# Reviewing a nanobody interface with Adf-1

An aspartate sits where an acidic loop meets a helix in the target, transcription factor Adf-1 from Myrmicinae, and side chains from the starting nanobody's CDR1 and CDR3 converge on it. All structures and binding outcomes here are computational estimates, and none has been measured.

Target sequence: MSDIDDNDNIDIDDEVLIAIVQQNPCLYAKSDANYKDHKVKEMKWKTISESLNCTADEAKKRWDSLRSQFSRKLRQQKMQPSGSGVIPEWPLMSCMSFLKSHIQNRKYVYI

Starting nanobody: QVQLVESGGALVQPGGSLRLSCAASGRTFSTYHMRWYRQAPGKEREWVAYILPNGDMILYEDSVKGRFTISRDDARNTVYLQMNSLKPEDTAVYYCAATETFRRRLSYYWGQGTQVTVSS

Here is the predicted structure of the unmutated complex.
């Protein structure tokens, strides 16, 4: 029986991960000049992983999970009736809000 | 066990400046991810600034960029938040926090907070 505390059970500082990704638009913004540049993005992930004391794959996988969770929570929030304050708010909703403009930037129409 | 003590909170006028300090009880402070959070009445706690070990990376929440500066003095186990061009919406209890990664486990340490009030 393997010990799940070995390689597959690492604590990642989600709030720092999110903040670093926010400072690096190539990791999430399709309009960024380096959005499709695999080498630039891999260098960014290496730097992130060193800052968080994890591997680049661990950081990327956690980011992918957080982005998916944000998208799901945002969809659930839109389907909730107004004044449903007894439903717990996802703790990372506010710090991930910068992604709204890159997932739902057509939400507001200017004439 | 790390203990964090904030100081420097005060009542200030809009447009004013204030410097917060956070003293950490001694050990390997230089390896900690240091940060400031704030919580306004009736709102959730939100991040303000992060400073990573050795000052290698400094991160700011968008609403404070250009007005707030985080810094650290590892020799004195202290982190600072210089707040300039203060606005009423900066009114909050400001918390110092630290994280440490040991054997792939993350530990959080929190101060008790210091009140900053911006009003005329």
């Amino acid at each position: 029986m393997s010990d799940i505390d070995d390689n597959d059970n690492i604590d990642i500082d989600d709030e720092v991960l999110i903040a670093i990704v926010q400072q690096n638009p190539c990791l999430y913004a399709k309009s960024d000049a380096n959005y499709k540049d695999h080498k630039v993005k891999e260098m960014k992930w290496k730097t992130i992983s060193e800052s968080l004391n994890c591997t680049a794959d661990e950081a990327k996988k956690r980011w992918d999970s957080l982005r998916s969770q944000f998208s799901r929570k945002l969809r659930q929030q839109k389907m909730q009736p107004s004044g449903s304050g007894v439903i717990p708010e996802w703790p990372l909703m506010s710090c991930m809000s910068f992604l709204k403009s890159h997932i739902q930037n057509r939400k507001y129409v200017y004439i | 066990q790390v203990q964090l003590v904030e100081s420097g909170g005060a009542l200030v006028q809009p447009g004013g400046s204030l410097r917060l300090s956070c003293a950490a009880s001694g050990r390997t402070f230089s390896t900690y991810h240091m940060r400031w959070y704030r919580q306004a009445p009736g709102k959730e706690r939100e991040w303000v600034a992060y400073i990573l070990p050795n000052g290698d990376m400094i991160l700011y929440e968008d609403s404070v960029k250009g007005r707030f500066t985080i810094s650290r003095d590892d020799a004195r186990n202290t982190v600072y938040l210089q707040m300039n061009s203060l606005k009423p919406e900066d009114t909050a209890v400001y918390y110092c926090a630290a994280t440490e990664t040991f054997r792939r486990r993350l530990s959080y340490y929190w101060g008790q907070g210091t009140q900053v009030t911006v009003s005329s």

Numbering runs sequentially along each chain rather than by an antibody scheme. The aspartate is target Asp13. The binder's CDR3 follows the loop leading up to it, while CDR2 and framework residues cover the target helix from Glu15 to Gln23. Each variant is made from, and compared with, the best design so far, called the template. All substitutions are in the binder.

## 1. Arg105Gln and Leu106Tyr

Combining Arg105Gln and Leu106Tyr in CDR3 ranks far worse than the template. Arg105 originally hydrogen-bonds to the backbone of target Asn9, while Leu106 lies against target Asp11 and Asp13 and bonds to Asp11 through its backbone. The variant has no reliable placement, so neither change can be singled out.

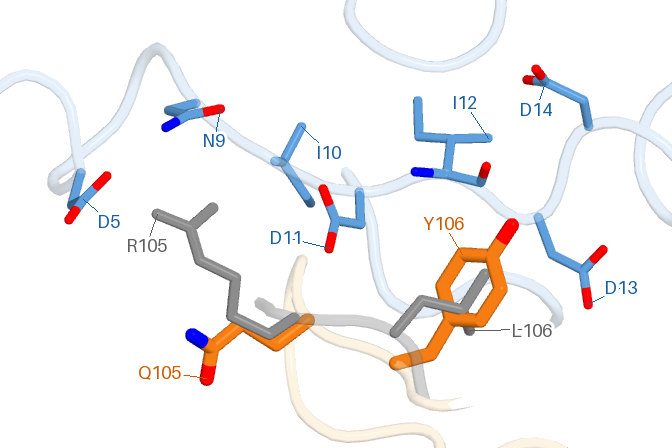
Arg105Gln and Leu106Tyr are overlaid on the template pose near target Asn9, Asp11 and Asp13, with old side chains gray, new ones orange and target residues blue. Throughout, dashed lines are the polar contacts of just the one model drawn; the text goes by what most predictions agree on, which may be fewer bonds.

## 2. Leu59Glu and Leu106Ile

With Leu59Glu and Leu106Ile, predicted affinity is far lower. Leu59 in CDR2 normally rests on target Ala19, Ile20 and Gln23. A carboxylate may suit that largely nonpolar patch poorly, and isoleucine's branching may disturb CDR3, but the new binding mode is too uncertain to separate these ideas.

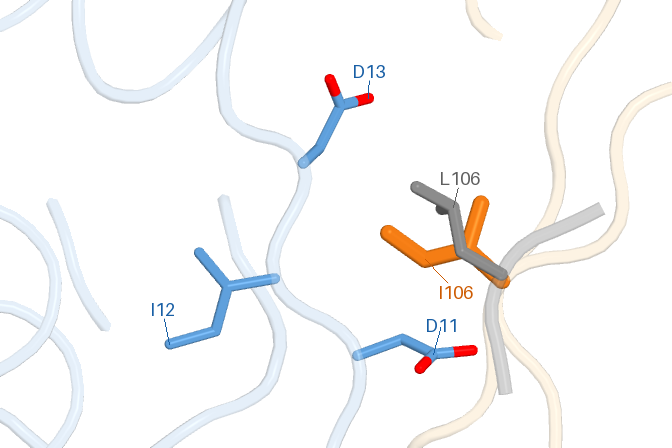
Leu106Ile is shown with target Asp11, Ile12 and Asp13.

## 3. Arg104His and Leu106Asn

The CDR3 pair Arg104His and Leu106Asn is predicted to bind far worse. In the template, Arg104 leans on target Ile10, pairs backbone to backbone with Asp11 and forms a salt bridge with Glu58. Histidine has less reach and little charge, and asparagine replaces a hydrophobic surface with an amide. Either could matter, as no dependable complex emerges.

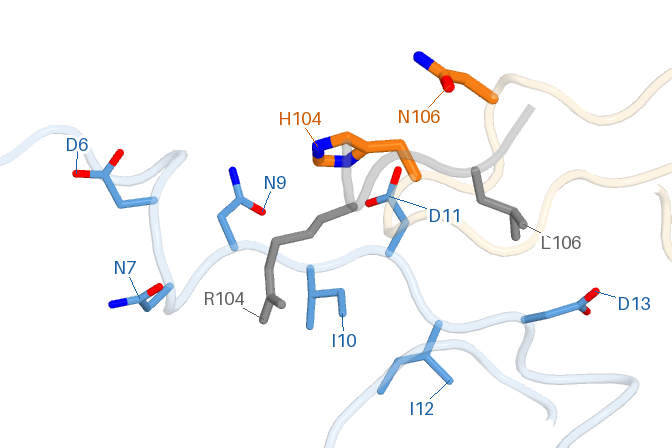
Arg104His and Leu106Asn are overlaid on the template pose beside target Ile10, Asp11 and Asp13.

## 4. Glu100Tyr and Leu106Ala

Glu100Tyr with Leu106Ala scores far below the template. Glu100 in CDR3 has no persistent target contact, whereas alanine removes most of the side chain that covers target Asp11 and Asp13. Lost packing is a plausible cause, although the variant's position is unresolved and the tyrosine may also alter the loop.

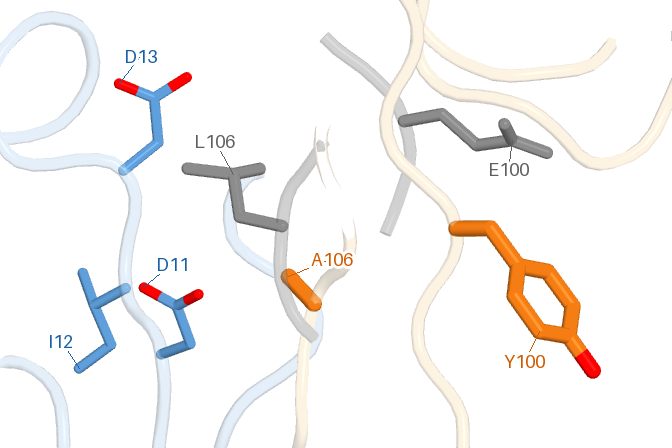
Glu100Tyr and Leu106Ala appear with target Asp11, Ile12 and Asp13.

## 5. Tyr50Arg

Tyr50Arg alone is expected to reduce affinity sharply. This CDR2 tyrosine spreads across target Glu15, Val16 and Ala19, and with arginine there the nanobody cannot be placed with confidence. Despite the nearby acid, this helix face seems to prefer a broad ring to a flexible, charged chain.

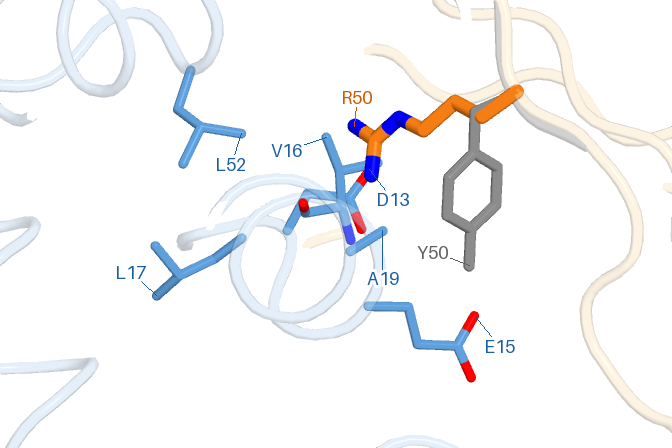
Tyr50Arg is overlaid on the template pose by target Glu15, Val16 and Ala19.

## 6. Arg35Gly and Leu106Phe

The variant carrying Arg35Gly and Leu106Phe ranks far worse. Glycine cannot make the salt bridge that CDR1's Arg35 forms with target Asp13, and phenylalanine adds bulk beside the same aspartate. Without a trustworthy pose, their shares of the loss are unknown.

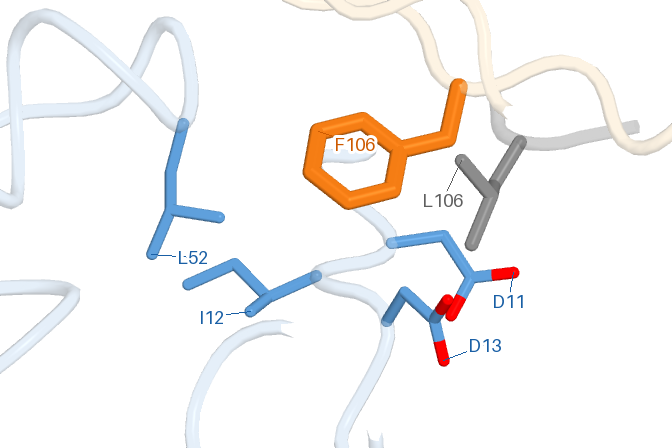
Leu106Phe is drawn with target Asp11, Ile12, Asp13 and Leu52.

## 7. Leu59Arg

Predicted affinity is lower with Leu59Arg. The arginine still touches target Ala19 but trades Ile20 and Gln23 for Gln22 and Cys95, hydrogen-bonding to Gln22 and the Cys95 backbone. Binder Arg35 also gains a salt bridge to target Glu15.

However, binder His33 loses its packing against target Leu52, binder Leu52 leaves target Ser51, and binder Tyr108 loses its hydrogen bond to target Asp13. The new polar contacts apparently do not repay the disturbed fit.

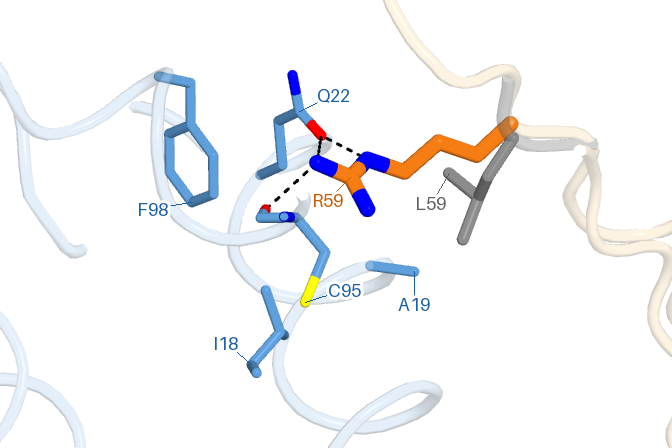
Leu59Arg is shown near target Ala19, Gln22 and Cys95, with the template overlaid on the variant's pose.

## 8. Arg105Leu and Leu106Lys

Together, Arg105Leu and Leu106Lys score far below the template. They remove the side chain that bonds to target Asn9 and move the positive charge to the position facing target Asp11 and Asp13. The resulting geometry is uncertain, but the outcome suggests that placing a cation near these acids is not sufficient.

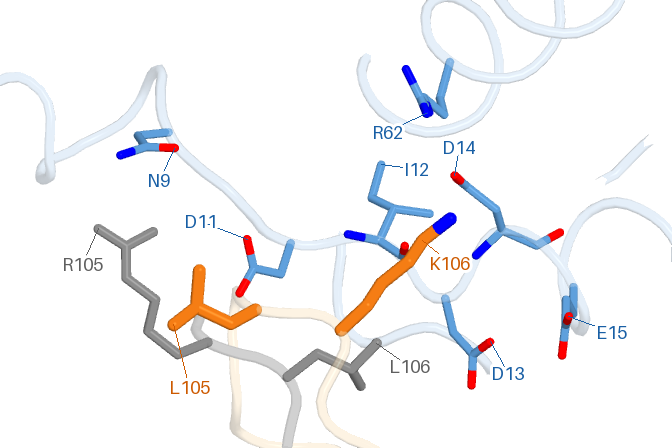
Arg105Leu and Leu106Lys are overlaid on the template pose near target Asn9, Asp11 and Asp13.

## 9. Arg35Tyr

Arg35Tyr is predicted to bind far worse. Tyrosine can donate a hydrogen bond but cannot replace the salt bridge to target Asp13, and no convincing binding mode appears. This single substitution points to a need for positive charge here, though ring bulk may contribute.

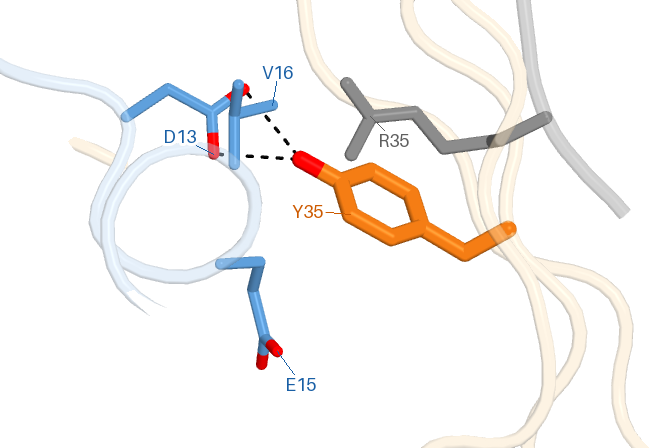
Arg35Tyr appears beside target Asp13, Glu15 and Val16.

## 10. Leu59Ser and Arg104Ser

Leu59Ser plus Arg104Ser ranks worse. Ser59 only grazes target Ala19 and Gln22, giving up leucine's coverage of the helix. Ser104 keeps the backbone bond to target Asp11 but loses the Ile10 packing and Glu58 salt bridge. Binder His33 also stops packing against target Leu52, and binder Tyr108 no longer bonds to target Asp13. Both serines may be too short for these roles.

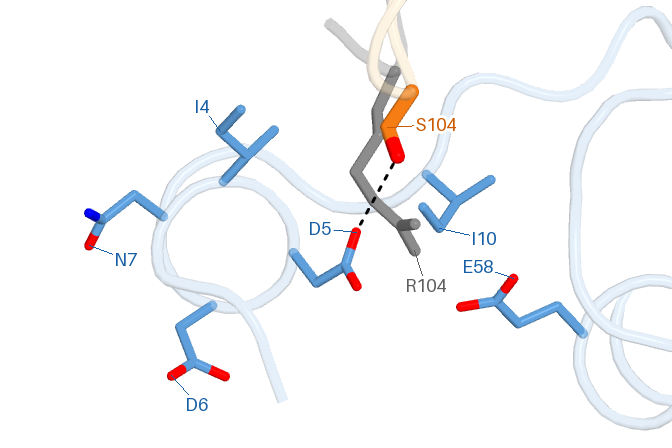
Arg104Ser is shown with target residues including Asn7, Ile10 and Glu58.

## 11. Arg35Lys

Arg35Lys is expected to enhance affinity greatly, and this variant becomes the template. Lysine preserves the salt bridge to target Asp13 while neighbouring contacts reorganise. Binder His33 leaves target Ser51 and Leu52 to hydrogen-bond and pack with Asp13, and binder Thr99 now packs there too. The smaller charged group probably lets these residues close around the aspartate.

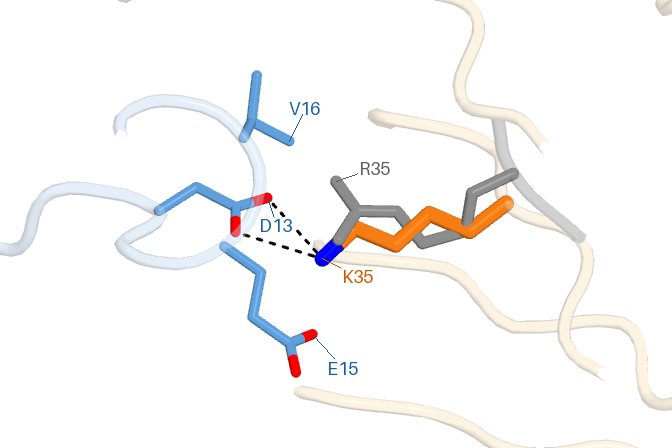
Arg35Lys appears beside target Asp13, Glu15 and Val16.

## 12. Asp56Gly and Thr101Asn

Adding Asp56Gly and Thr101Asn scores above the Lys35 template, and both are carried forward. Asp56 in CDR2 only brushes target Ser51, and glycine makes no lasting contact. Neither residue at CDR3 position 101 engages the target steadily. Binder Met57 gains packing against target Ser51, perhaps because the adjacent glycine relaxes the turn, but neither substitution is tested alone.

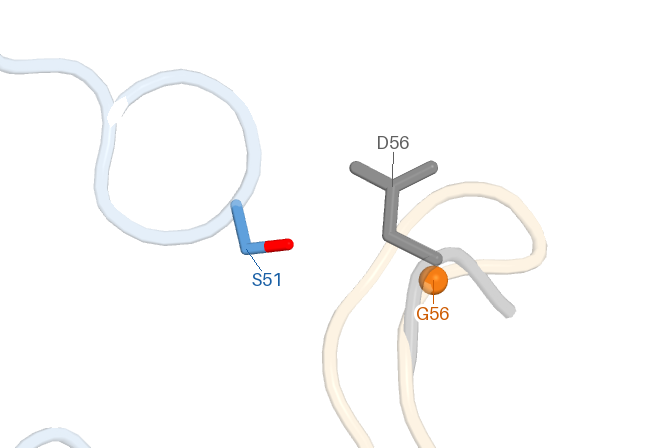
Asp56Gly is drawn with target Ser51.

## 13. Thr99Pro and Leu106Ser

Thr99Pro with Leu106Ser ranks far worse than the updated template. Both CDR3 positions disengage: Thr99 had rested on target Asp13, and Leu106 on Asp11, Ile12 and Asp13.

The nanobody shifts, gaining links from Lys35 to target Glu15 and from Tyr108 to target Asp13. Meanwhile, its Leu52 leaves target Val16, its Met57 leaves target Ser51, and its Tyr60 backbone loses a hydrogen bond to target Gln23. Loosening CDR3 thus seems to unsettle distant parts of the interface.

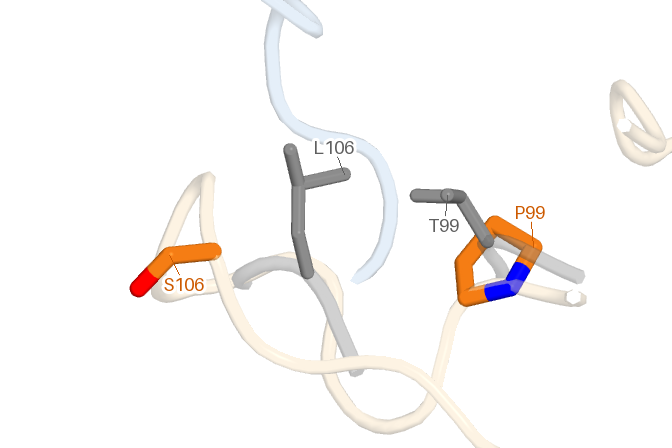
Thr99Pro and Leu106Ser are shown with the template overlaid on the variant's pose.

## 14. Thr99Ile

Predicted affinity is much lower with Thr99Ile. Although larger than threonine, isoleucine makes only glancing contact with target Asp13, and the binder's Tyr60 bond to target Gln23 disappears. Binder Lys35 gains a salt bridge to target Glu15, and binder Arg105 gains one to target Asp11 along with packing against Asn9, yet these do not compensate. A small polar residue likely fits better beside Asp13.

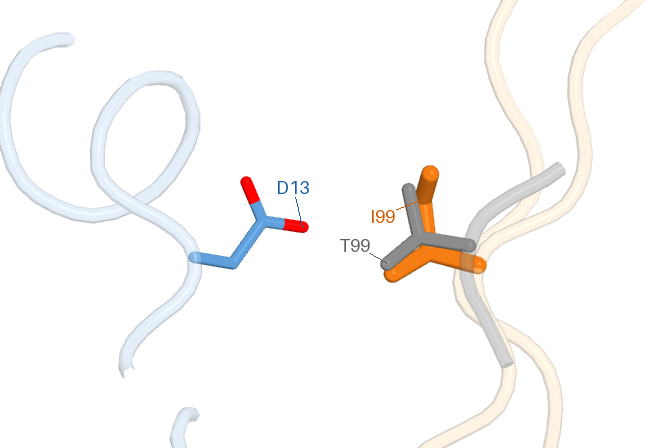
Thr99Ile is drawn with target Asp13.

## 15. Arg105Lys

Arg105Lys leaves predicted affinity about unchanged, so the template keeps arginine. Lysine gives up the hydrogen bond to the target's Asn9 backbone and only skims Asp11. That bond appears dispensable, at least when the positive charge remains.

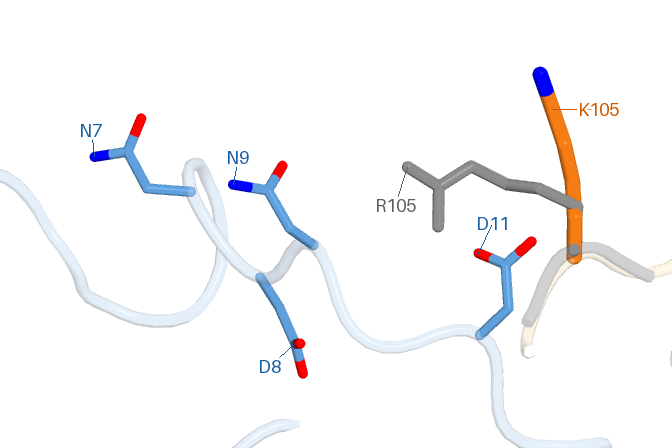
Arg105Lys is shown near target Asn7, Asp8, Asn9 and Asp11.

## 16. Met57Asn

Met57Asn is predicted to bind worse. The CDR2 methionine spans target Ile20, Thr47 and Ser51. Asparagine keeps the Ile20 contact and hydrogen-bonds to Ser51 but no longer reaches Thr47, suggesting that long, flexible packing is worth more here than the added polar bond.

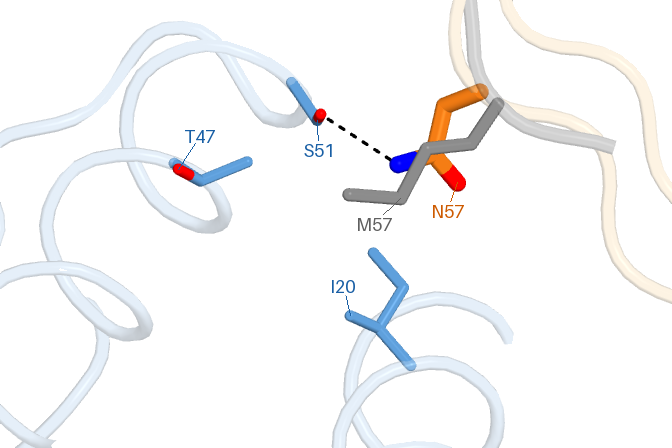
Met57Asn appears with target Ile20, Thr47 and Ser51.

## The resulting design and the site's preferences

The best design carries Arg35Lys, Asp56Gly and Thr101Asn. It ranks far better than the starting nanobody, and its interface is predicted with confidence.

Final sequence: QVQLVESGGALVQPGGSLRLSCAASGRTFSTYHMKWYRQAPGKEREWVAYILPNGGMILYEDSVKGRFTISRDDARNTVYLQMNSLKPEDTAVYYCAATENFRRRLSYYWGQGTQVTVSS

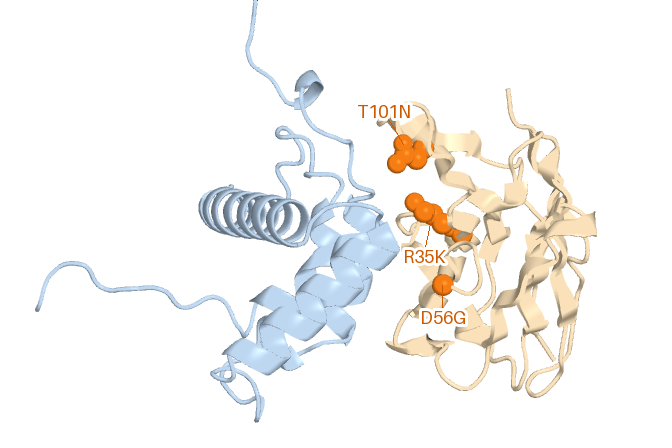
The whole final complex shows the target in pale blue and the binder in pale orange, with side chains that differ from the start as orange spheres.

The predictions favor a close-fitting cluster around target Asp13: a positive charge at binder position 35, preferably lysine, supported by His33 and a small polar Thr99. Along the target loop, they favor keeping binder Arg104 against Ile10 and binder Leu106 across Asp11 to Asp13, each with its backbone bond to Asp11. Every variant replacing Leu106 ranks far worse, although each also carries another substitution.

On the target's helical surface, the predictions favor an aromatic residue at binder position 50 and hydrophobic reach from Met57 and Leu59. Gly56 and Asn101 help as a pair without steady contact, and position 105 tolerates lysine. The predictions argue against removing the charge at 35, putting isoleucine or proline at 99, or exchanging CDR2's nonpolar packing for charged or short polar side chains, even when new hydrogen bonds or salt bridges appear.